Interviewer: The target is an SMI1/KNR4 family protein from Providencia.

Target sequence: MKISKLFHDSNLVIEYSLPGISEDVFKQCLPFDFLGKNELFNLYSSMNGGYFSKGAYFYRDIFYDIPHGYYNAMEIESFYFIPEKNLYSDALRSIPEVWQLRKNNLSAITDFYDCRIPFAGDAGDHDFCLNINSGKIEYFKLGLNKEEDECVIVAPSFRDFCTNIQSTRRK

Starting minibinder: NLEIQKARNIFFNFKRNAVFIIRSGESKLEKDGDDDDDLEEIIEDAKAELKKERKKHFLRLEELKRQQQ

Predicted complex (target, then binder):
Amino acid sequence: MKISKLFHDSNLVIEYSLPGISEDVFKQCLPFDFLGKNELFNLYSSMNGGYFSKGAYFYRDIFYDIPHGYYNAMEIESFYFIPEKNLYSDALRSIPEVWQLRKNNLSAITDFYDCRIPFAGDAGDHDFCLNINSGKIEYFKLGLNKEEDECVIVAPSFRDFCTNIQSTRRK
Amino acid sequence: NLEIQKARNIFFNFKRNAVFIIRSGESKLEKDGDDDDDLEEIIEDAKAELKKERKKHFLRLEELKRQQQ
């Protein structure tokens, strides 16, 4: 199976993806207009979720000045899937499941997730999110309490995020 | 299927525990503002154990689906 054209690194290995979804299934899951919607559908119409079995990395300094000592390198474990009536993954979590879980957390993050769609995660169960008002990609680091929650900018768009995911770490 | 659901619950319970270790380590590194190599190793070990357990989970799911056919 050919990896999505949005992923430019041909050495990325994605496993346990579900088949791409129709526009109707996508719109049923996300029944509103938002910046970045067409780019998100571009991916999910050909590749519905997936696990990066041989690593996936993103460096924030591609797009932003990152202060010395502030974290730059990010690892992506998986993309969440969009379910449909007879199609779900036993191996992955879904976008609606993660989104509802984050909105139901009373500690600190309810208002944040009103305007951010979580679509991918890392091993710490932190989320990569699409900001529906700006179309930018943000990373939400969930702390042990709300004072430790942190949001950082990652990429200017969903396309910029996907096209710059690398299969190997720098140096 | 009950066996698939049990397997899924076992894995996600393991993940929840690994996530707690990872987030606790991250919190200590941020609060202390230090370069504690032991904490970083604990975090990386938890991530590695989660990766191993996820592979076991995938293999178990494949076996269970095969048995249903």
């Amino acid at each position: 199976m050919k990896i999505s054209k949005l992923f430019h690194d041909s050495n990325l290995v994605i496993e346990y993806s579900l088949p791409g979804i129709s526009e109707d299934v996508f719109k049923q899951c996300l029944p509103f207009d938002f910046l970045g919607k067409n780019e998100l559908f571009n991916l999910y119409s050909s590749m519905n979720g997936g696990y990066f079995s041989k690593g996936a990395y993103f460096y924030r300094d591609i797009f932003y000045d990152i202060p010395h000592g502030y974290y730059n390198a990010m690892e992506i474990e998986s993309f969440y899937f969009i379910p449909e009536k007879n199609l779900y993954s036993d191996a992955l979590r879904s976008i609606p499941e993660v989104w509802q879980l984050r909105k139901n957390n009373l500690s600190a993050i309810t208002d944040f997730y009103d305007c951010r769609i979580p679509f991918a995660g890392d091993a710490g169960d932190h989320d990569f999110c699409l900001n529906i008002n700006s179309g930018k990609i943000e990373y939400f680091k969930l702390g042990l309490n709300k004072e430790e929650d942190e949001c950082v900018i990652v990429a200017p768009s969903f396309r910029d995020f996907c096209t710059n995911i690398q299969s190997t770490r720098r140096k | 299927n009950l066996e698939i659901q049990k397997a899924r619950n076992i894995f996600f319970n393991f993940k929840r525990n690994a996530v707690f270790i990872i987030r606790s380590g991250e919190s200590k590194l941020e609060k202390d503002g230090d370069d504690d190599d032991d904490l970083e190793e604990i975090i990386e070990d938890a991530k590695a154990e989660l990766k191993k357990e996820r592979k076991k989970h995938f293999l178990r799911l494949e076996e269970l689906k095969r048995q249903q056919q």

Every structure and binding outcome here is computed rather than measured. The first step mutates the binder with Phe58→Ile: good idea or bad idea for binding?

Designer: Good idea; predicted affinity rises, and this becomes the working design. On the binder's second helix, phenylalanine rests against the target's Tyr16, Tyr51 and Ala91. Isoleucine gives up Tyr51 but keeps the other two, suggesting that a smaller aliphatic group suits this patch.

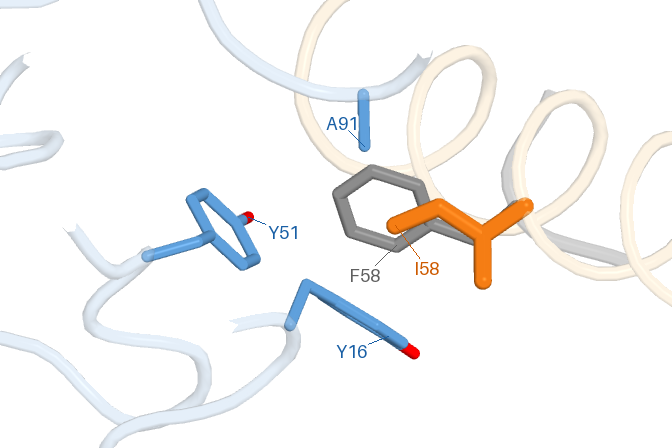
Phe58→Ile beside target Tyr16, Tyr51 and Ala91, with the old side chain gray, the new one orange and target residues blue. Throughout, dashed lines are the polar contacts of just the one model drawn; a bond that most other predictions lack is treated as absent in the text.

Interviewer: Do Phe12→Ala, Glu30→Arg and Ile58→Leu make the binder stick better?

Designer: Yes, modelled binding improves, and all three carry forward. On the first helix, Ala12 drops a contact with target Arg93. Glu30 pairs with target Lys141 but sits near Glu150; arginine trades that pairing and the likely repulsion for a hydrogen bond to the target's Glu148 backbone. Leu58 adds target Asp90 to its neighbours. No single mutation can take the credit.

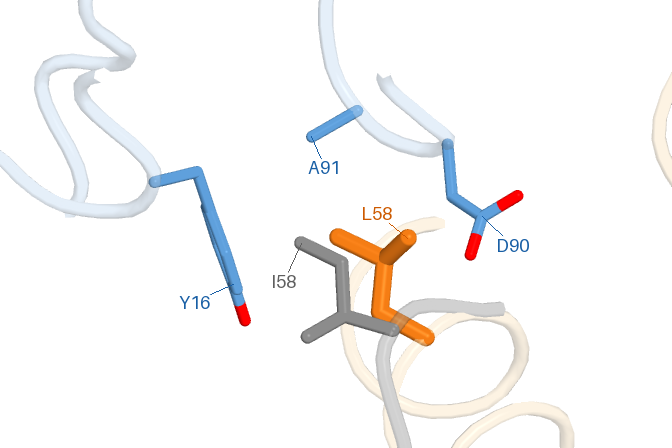
Ile58→Leu with target Tyr16, Asp90 and Ala91.

Interviewer: Does combining Ser24→Gln, Ser27→Ala and Leu58→Phe improve binding, or is it a liability?

Designer: It's a serious predicted liability. Gln24 settles against target Leu144, but Ala27 lacks the hydroxyl that bonds to target Glu148, and Phe58 exchanges target Asp90 for Tyr51. Both the lost bond and the returning ring are plausible costs.

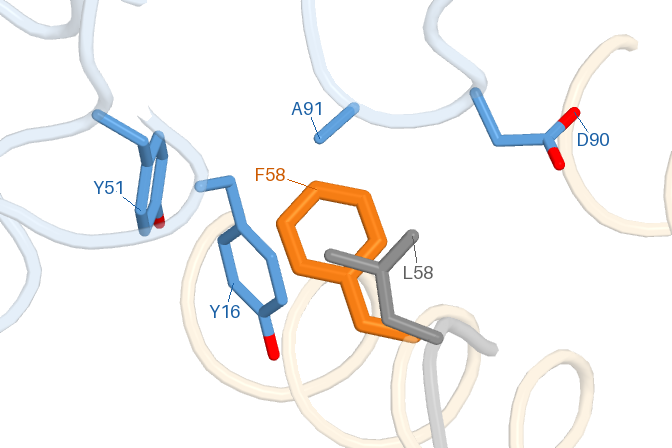
Leu58→Phe with target Tyr16, Tyr51, Asp90 and Ala91.

Interviewer: Tell me whether the variant with Arg8→Tyr, Glu26→His and Leu50→Tyr gains or loses affinity.

Designer: It loses much of its predicted affinity. No reliable bound arrangement emerges, so only the old contacts offer clues. Arg8 engages the target's Tyr88 and Asp90, Glu26 its His126 and Lys141, while Leu50 grazes its Glu77 and Ala123. Removing two charged partners may be the trouble.

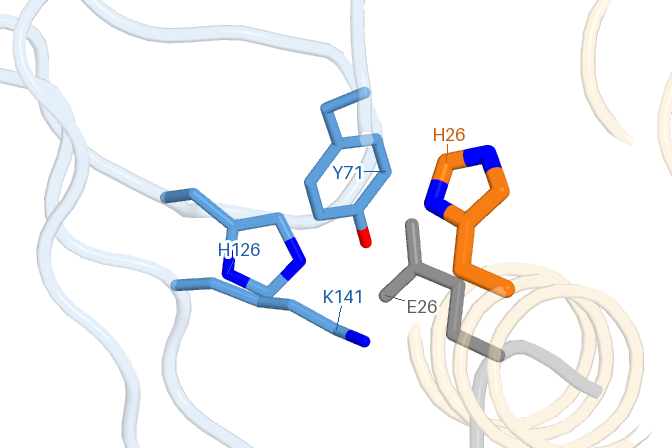
Glu26→His with target Tyr71, His126 and Lys141.

Interviewer: Asn1→Ser, Glu26→Phe and Lys51→Ala: good idea or bad?

Designer: Bad idea; computed binding drops steeply. Phe26 only brushes the target and cannot reproduce glutamate's hydrogen bond to its His126. Ala51 loses lysine's bond to the target's Ser53 backbone. Binder position 1 has no lasting contact either way, so the lost polar links are the likelier causes.

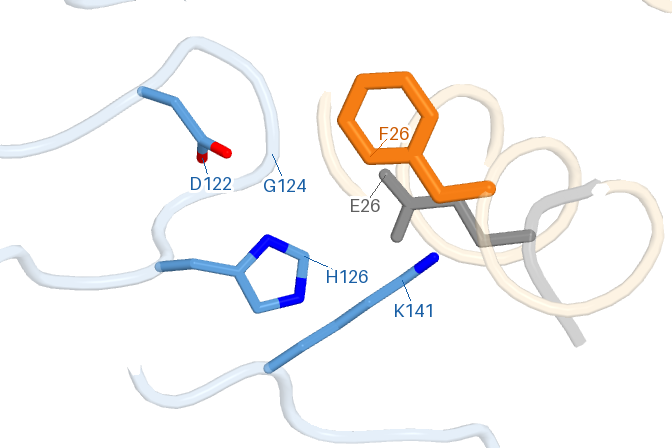
Glu26→Phe with target Asp122, Gly124, His126 and Lys141.

Interviewer: Does Ile22→Ala alone make the binder hold on better?

Designer: No, predicted binding is far worse, and the binder cannot be placed with confidence. Ile22, on the first helix, lies over the target's Ala123 and Gly124. Such small residues let a hydrophobic side chain approach the backbone closely, and alanine is probably too short to fill that space.

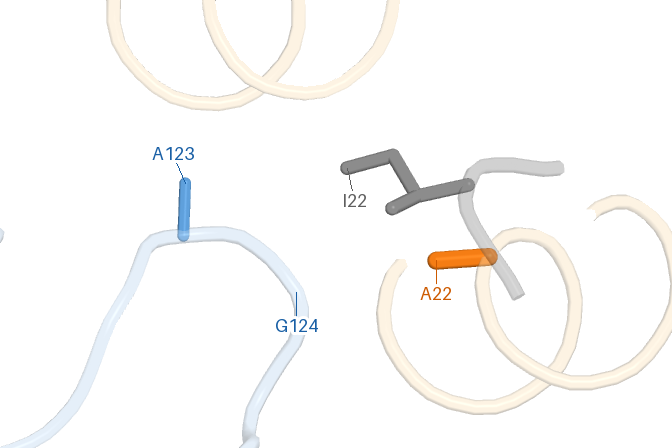
Ile22→Ala with target Ala123 and Gly124.

Interviewer: Is Lys51→Tyr an improvement or a liability?

Designer: It's a liability in the prediction. The new tyrosine keeps the hydrogen bond to the target's Ser53 backbone and leans on that serine and the target's own Tyr51. Binder Lys31 also gains a salt bridge to target Glu148. These contacts don't explain the decline.

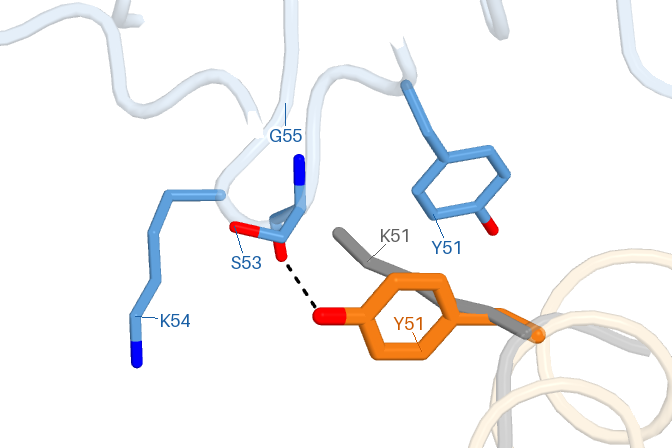
Lys51→Tyr with target Tyr51, Ser53, Lys54 and Gly55.

Interviewer: With Arg8→Leu and Arg54→Glu, is affinity gained or lost?

Designer: Predicted affinity is lost, by a wide margin, and the complex is uncertain. In the working design, Arg8 forms a salt bridge with target Asp90, while Arg54 pairs with target Glu77 and rests on Tyr51. Leucine removes one positive charge and glutamate reverses the other, which probably suits these acidic partners poorly.

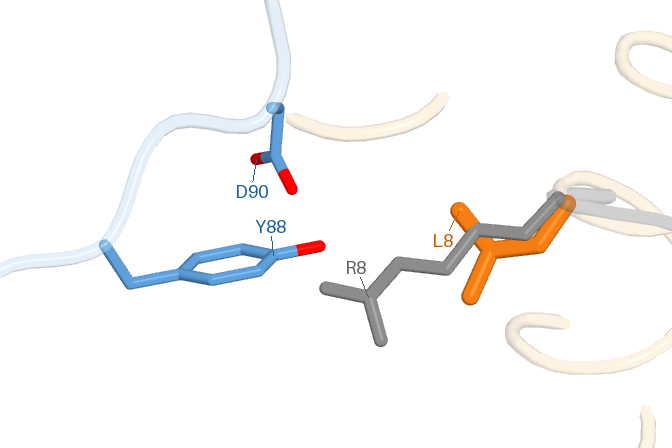
Arg8→Leu laid onto the earlier design's pose, with target Tyr88 and Asp90.

Interviewer: Are Arg30→Leu and Leu61→Pro a good idea or a bad one?

Designer: A bad one; expected binding falls sharply, with no dependable pose. Leucine's side chain cannot replace Arg30's hydrogen bond to the target's Glu148 backbone. Proline may distort the second helix where Leu61 meets target Asp90. Either could be responsible.

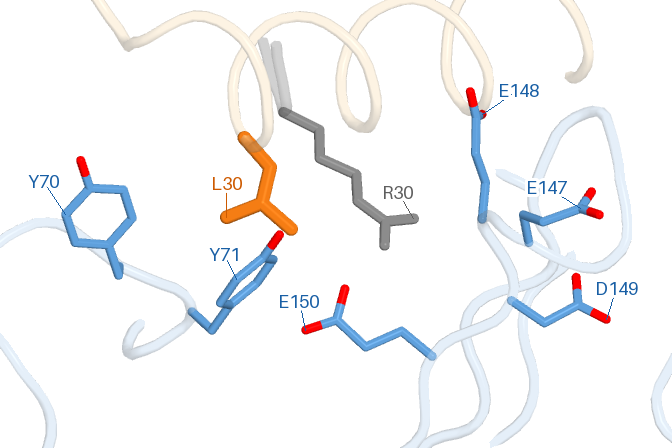
Arg30→Leu laid onto the earlier design's pose, near target Glu148, Asp149 and Glu150.

Interviewer: Do Ile22→Val and Lys51→Asn help the binder stick?

Designer: No, they make modelled binding much worse. Valine, one carbon smaller, still reaches target Gly124 but loses Ala123. Asn51 bonds to target Tyr51 instead of the Ser53 backbone. This fits a need for isoleucine's reach at position 22, though the two effects aren't separated.

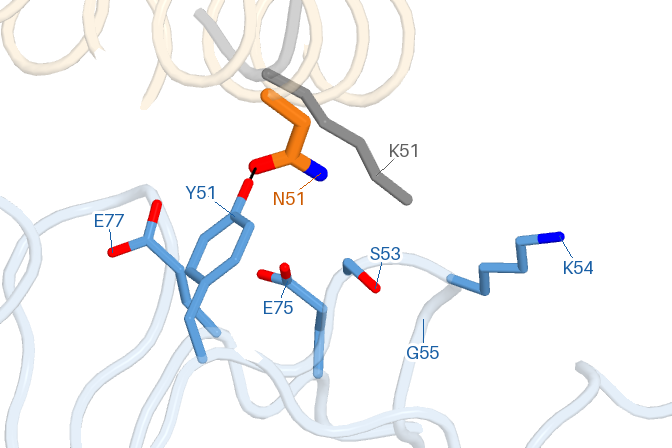
Lys51→Asn with target Tyr51, Ser53, Glu75 and Glu77.

Interviewer: Does Arg23→Phe with Leu50→Arg improve binding, or is the pair a liability?

Designer: It's a major predicted liability, leaving the binder's placement unresolved. Although close to the target's positive Arg102, Arg23 bonds to the backbones of target Gly124 and Asp125, pairs with Asp125's charge and lies against His126. Phenylalanine offers none of that polar chemistry. Arg50 also puts a charge where leucine only skims the target, and may contribute.

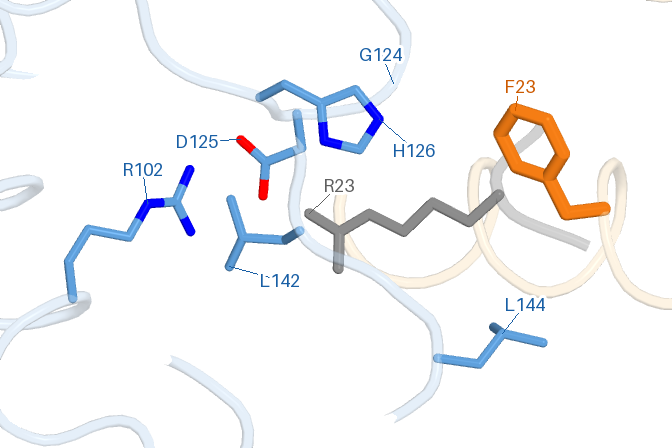
Arg23→Phe laid onto the earlier design's pose, near target Arg102, Gly124, Asp125 and His126.

Interviewer: Does the variant with Ile22→Tyr and Glu62→Asp gain or lose affinity?

Designer: It is predicted to lose a great deal. Tyr22 makes only glancing contacts in place of isoleucine's fit on target Ala123 and Gly124. The binder shifts, and its Glu26 lets go of target His126 and Lys141. Asp62 gains a hydrogen bond to target Tyr16, but the ring at position 22 may be too bulky for that to compensate.

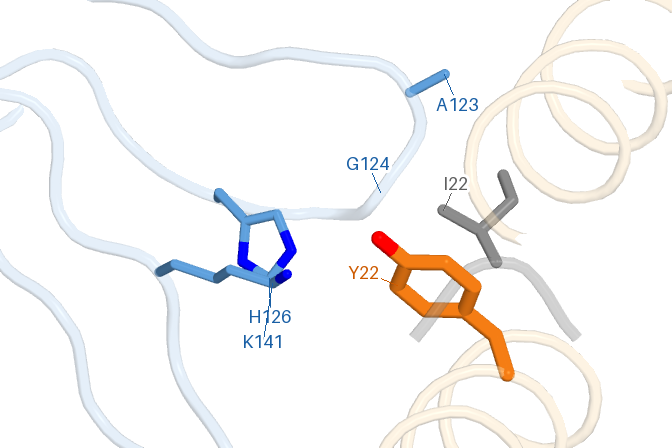
Ile22→Tyr with target Ala123, Gly124, His126 and Lys141.

Interviewer: Glu26→Asp and Arg30→Lys: good or bad for binding?

Designer: Bad; predicted binding drops although both charges are preserved. The shorter Asp26 loses the bond to target His126 and hardly reaches Lys141. Lys30 pairs with target Glu150 instead of bonding to the Glu148 backbone. Length and geometry seem to matter beyond charge.

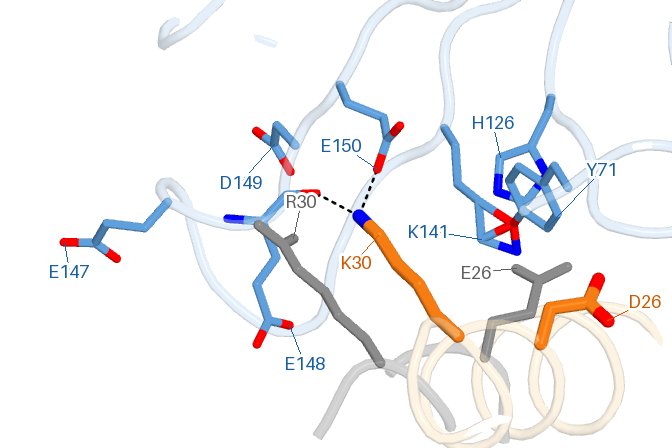
Arg30→Lys and Glu26→Asp with target His126, Lys141, Glu148 and Glu150.

Interviewer: Would Lys51→Arg and Gln68→Leu make it stick better?

Designer: Yes, computed binding improves, and both join the working design. Where lysine bonds to the target's Ser53 backbone, Arg51 lies along target Ser53, Lys54 and Gly55. It also makes a backbone hydrogen bond with target Tyr51, bonds to Tyr57 and forms a salt bridge with Glu75. Elsewhere, binder Glu41 and Glu44 engage target Arg169. Position 68 has no stable contact before or after, so arginine's broad, hydrogen-bonding tip is the likelier explanation, though it isn't tested alone.

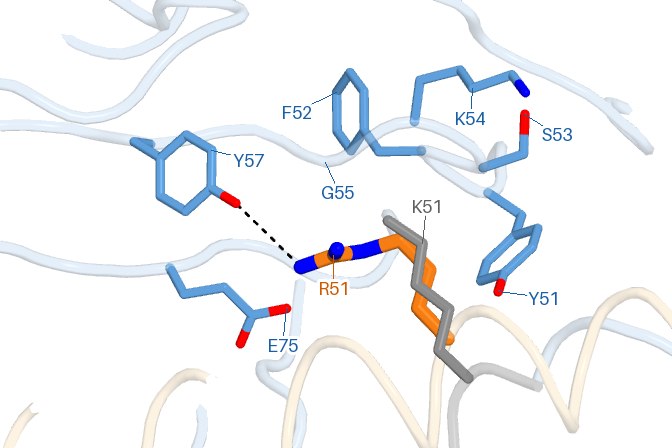
Lys51→Arg with target Tyr51, Ser53, Lys54, Gly55, Tyr57 and Glu75.

Interviewer: Are Ile4→Leu, Ile10→Gly and Lys56→Glu an improvement or a liability?

Designer: They're a liability for predicted binding. None of these positions holds a steady contact with the target in either design, so the interface gives no clear reason. Glycine might loosen the first helix, but that is conjecture.

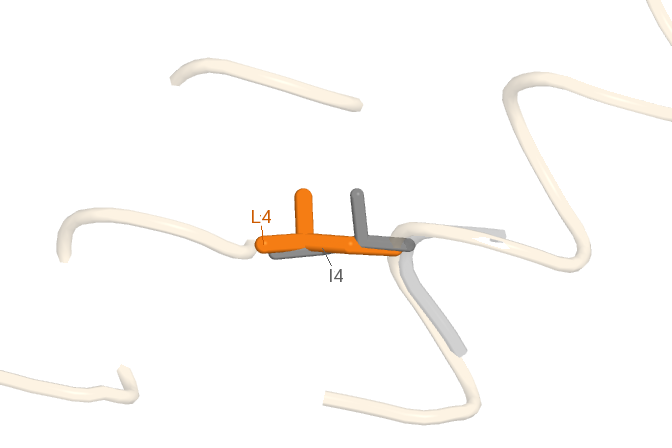
Ile4→Leu, with no target residue close enough to draw.

Interviewer: Tell me whether Leu61→Ile gains or loses affinity.

Designer: It loses modelled affinity. Both side chains touch target Asp90, but binder Glu41 and Glu44 part from target Arg169, even as Arg8 and Val19 pick up target Tyr88 and Asp125. Branching nearer the backbone may change how the second helix sits.

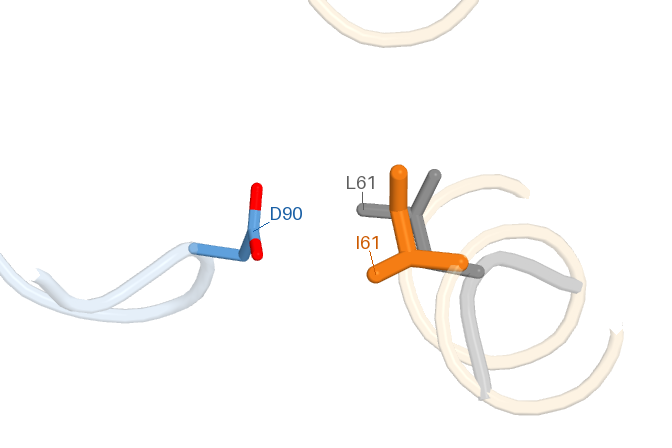
Leu61→Ile with target Asp90.

Interviewer: His57→Tyr: good idea or bad idea?

Designer: Neither, really. Predicted binding holds about steady, and the working design keeps histidine. His57 has no persistent contact, and tyrosine merely grazes target Asp90. Binder Arg51 loses its bond to the target's Tyr57, while binder Val19 gains contact with target Asp125.

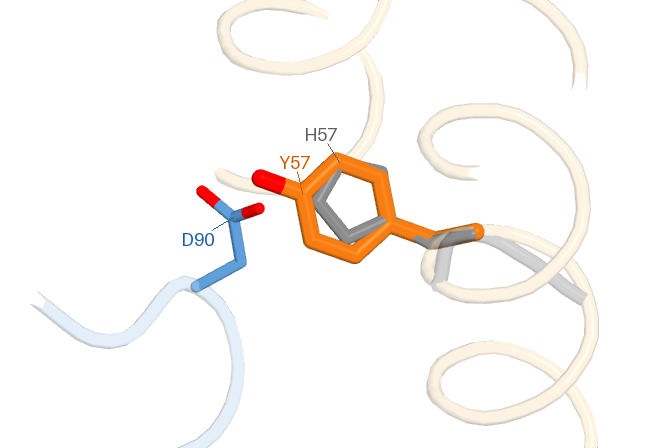
His57→Tyr with target Asp90.

Interviewer: Do Arg23→Pro, Ser24→Ala and Asp34→Gln make the binder grip better?

Designer: No, expected binding is far worse, without a trustworthy bound structure. Proline removes Arg23's network around target Gly124 and Asp125 and may kink the first helix. Ser24 only brushes target Leu144, and Asp34 sits in a binder loop with no steady contact, making proline the main suspect.

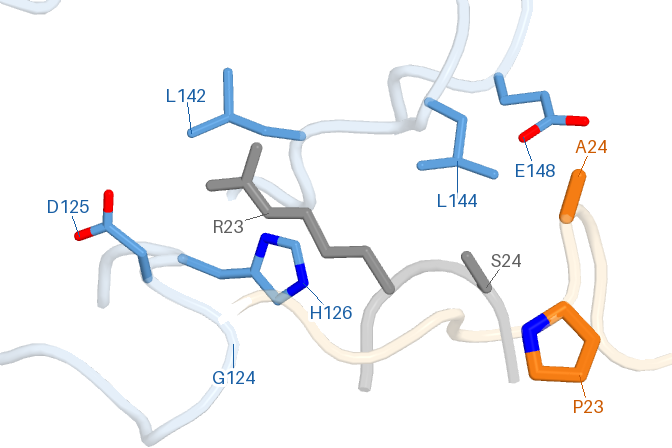
Arg23→Pro and Ser24→Ala laid onto the earlier design's pose, near target Gly124, Asp125, His126 and Leu144.

Interviewer: Which design comes out best overall?

Designer: The working design from step 14, predicted to bind far better than the start, with a confidently modelled interface. It carries Phe12→Ala, Glu30→Arg, Lys51→Arg, Phe58→Leu and Gln68→Leu.

Final sequence: NLEIQKARNIFANFKRNAVFIIRSGESKLRKDGDDDDDLEEIIEDAKAELRKERKKHLLRLEELKRQLQ

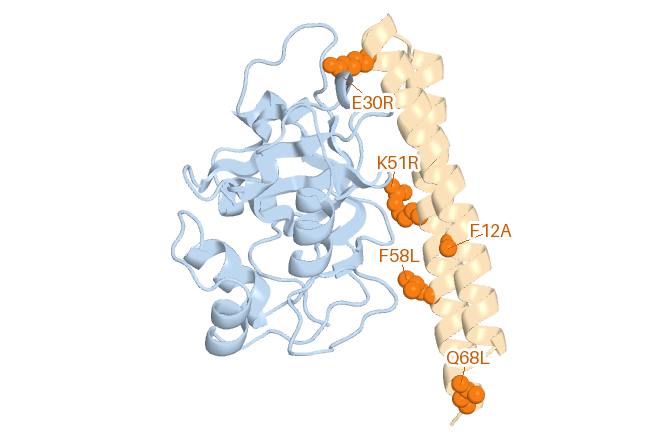
The whole final complex, with the target pale blue, the binder pale orange and side chains that differ from the start as orange spheres.

Interviewer: What does this target want from a binder?

Designer: On the first helix, the predictions favor a medium-sized hydrophobic residue, Ile22, over target Ala123 and Gly124, with polar side chains that reach their partners. Binder Arg23 meets target Asp125 and the nearby backbone, Glu26 meets target His126, Ser27 and Arg30 meet target Glu148, and Arg8 meets target Asp90.

On the second helix, they favor Arg51 and Arg54 facing the target's acidic Glu75 and Glu77, an aliphatic residue at 58 against target Tyr16 and Ala91, and leucine at 61. The evidence is most direct at binder positions 22, 51, 58 and 61, where single mutations change the outcome; the rest comes from contacts and combined changes.

The predictions argue against shrinking or enlarging Ile22, shortening Glu26, removing the interface arginines, and putting proline or glycine in the helices. Aromatic replacements bring no predicted gain in any variant tried, and even a swap that preserves charge or size can weaken modelled binding.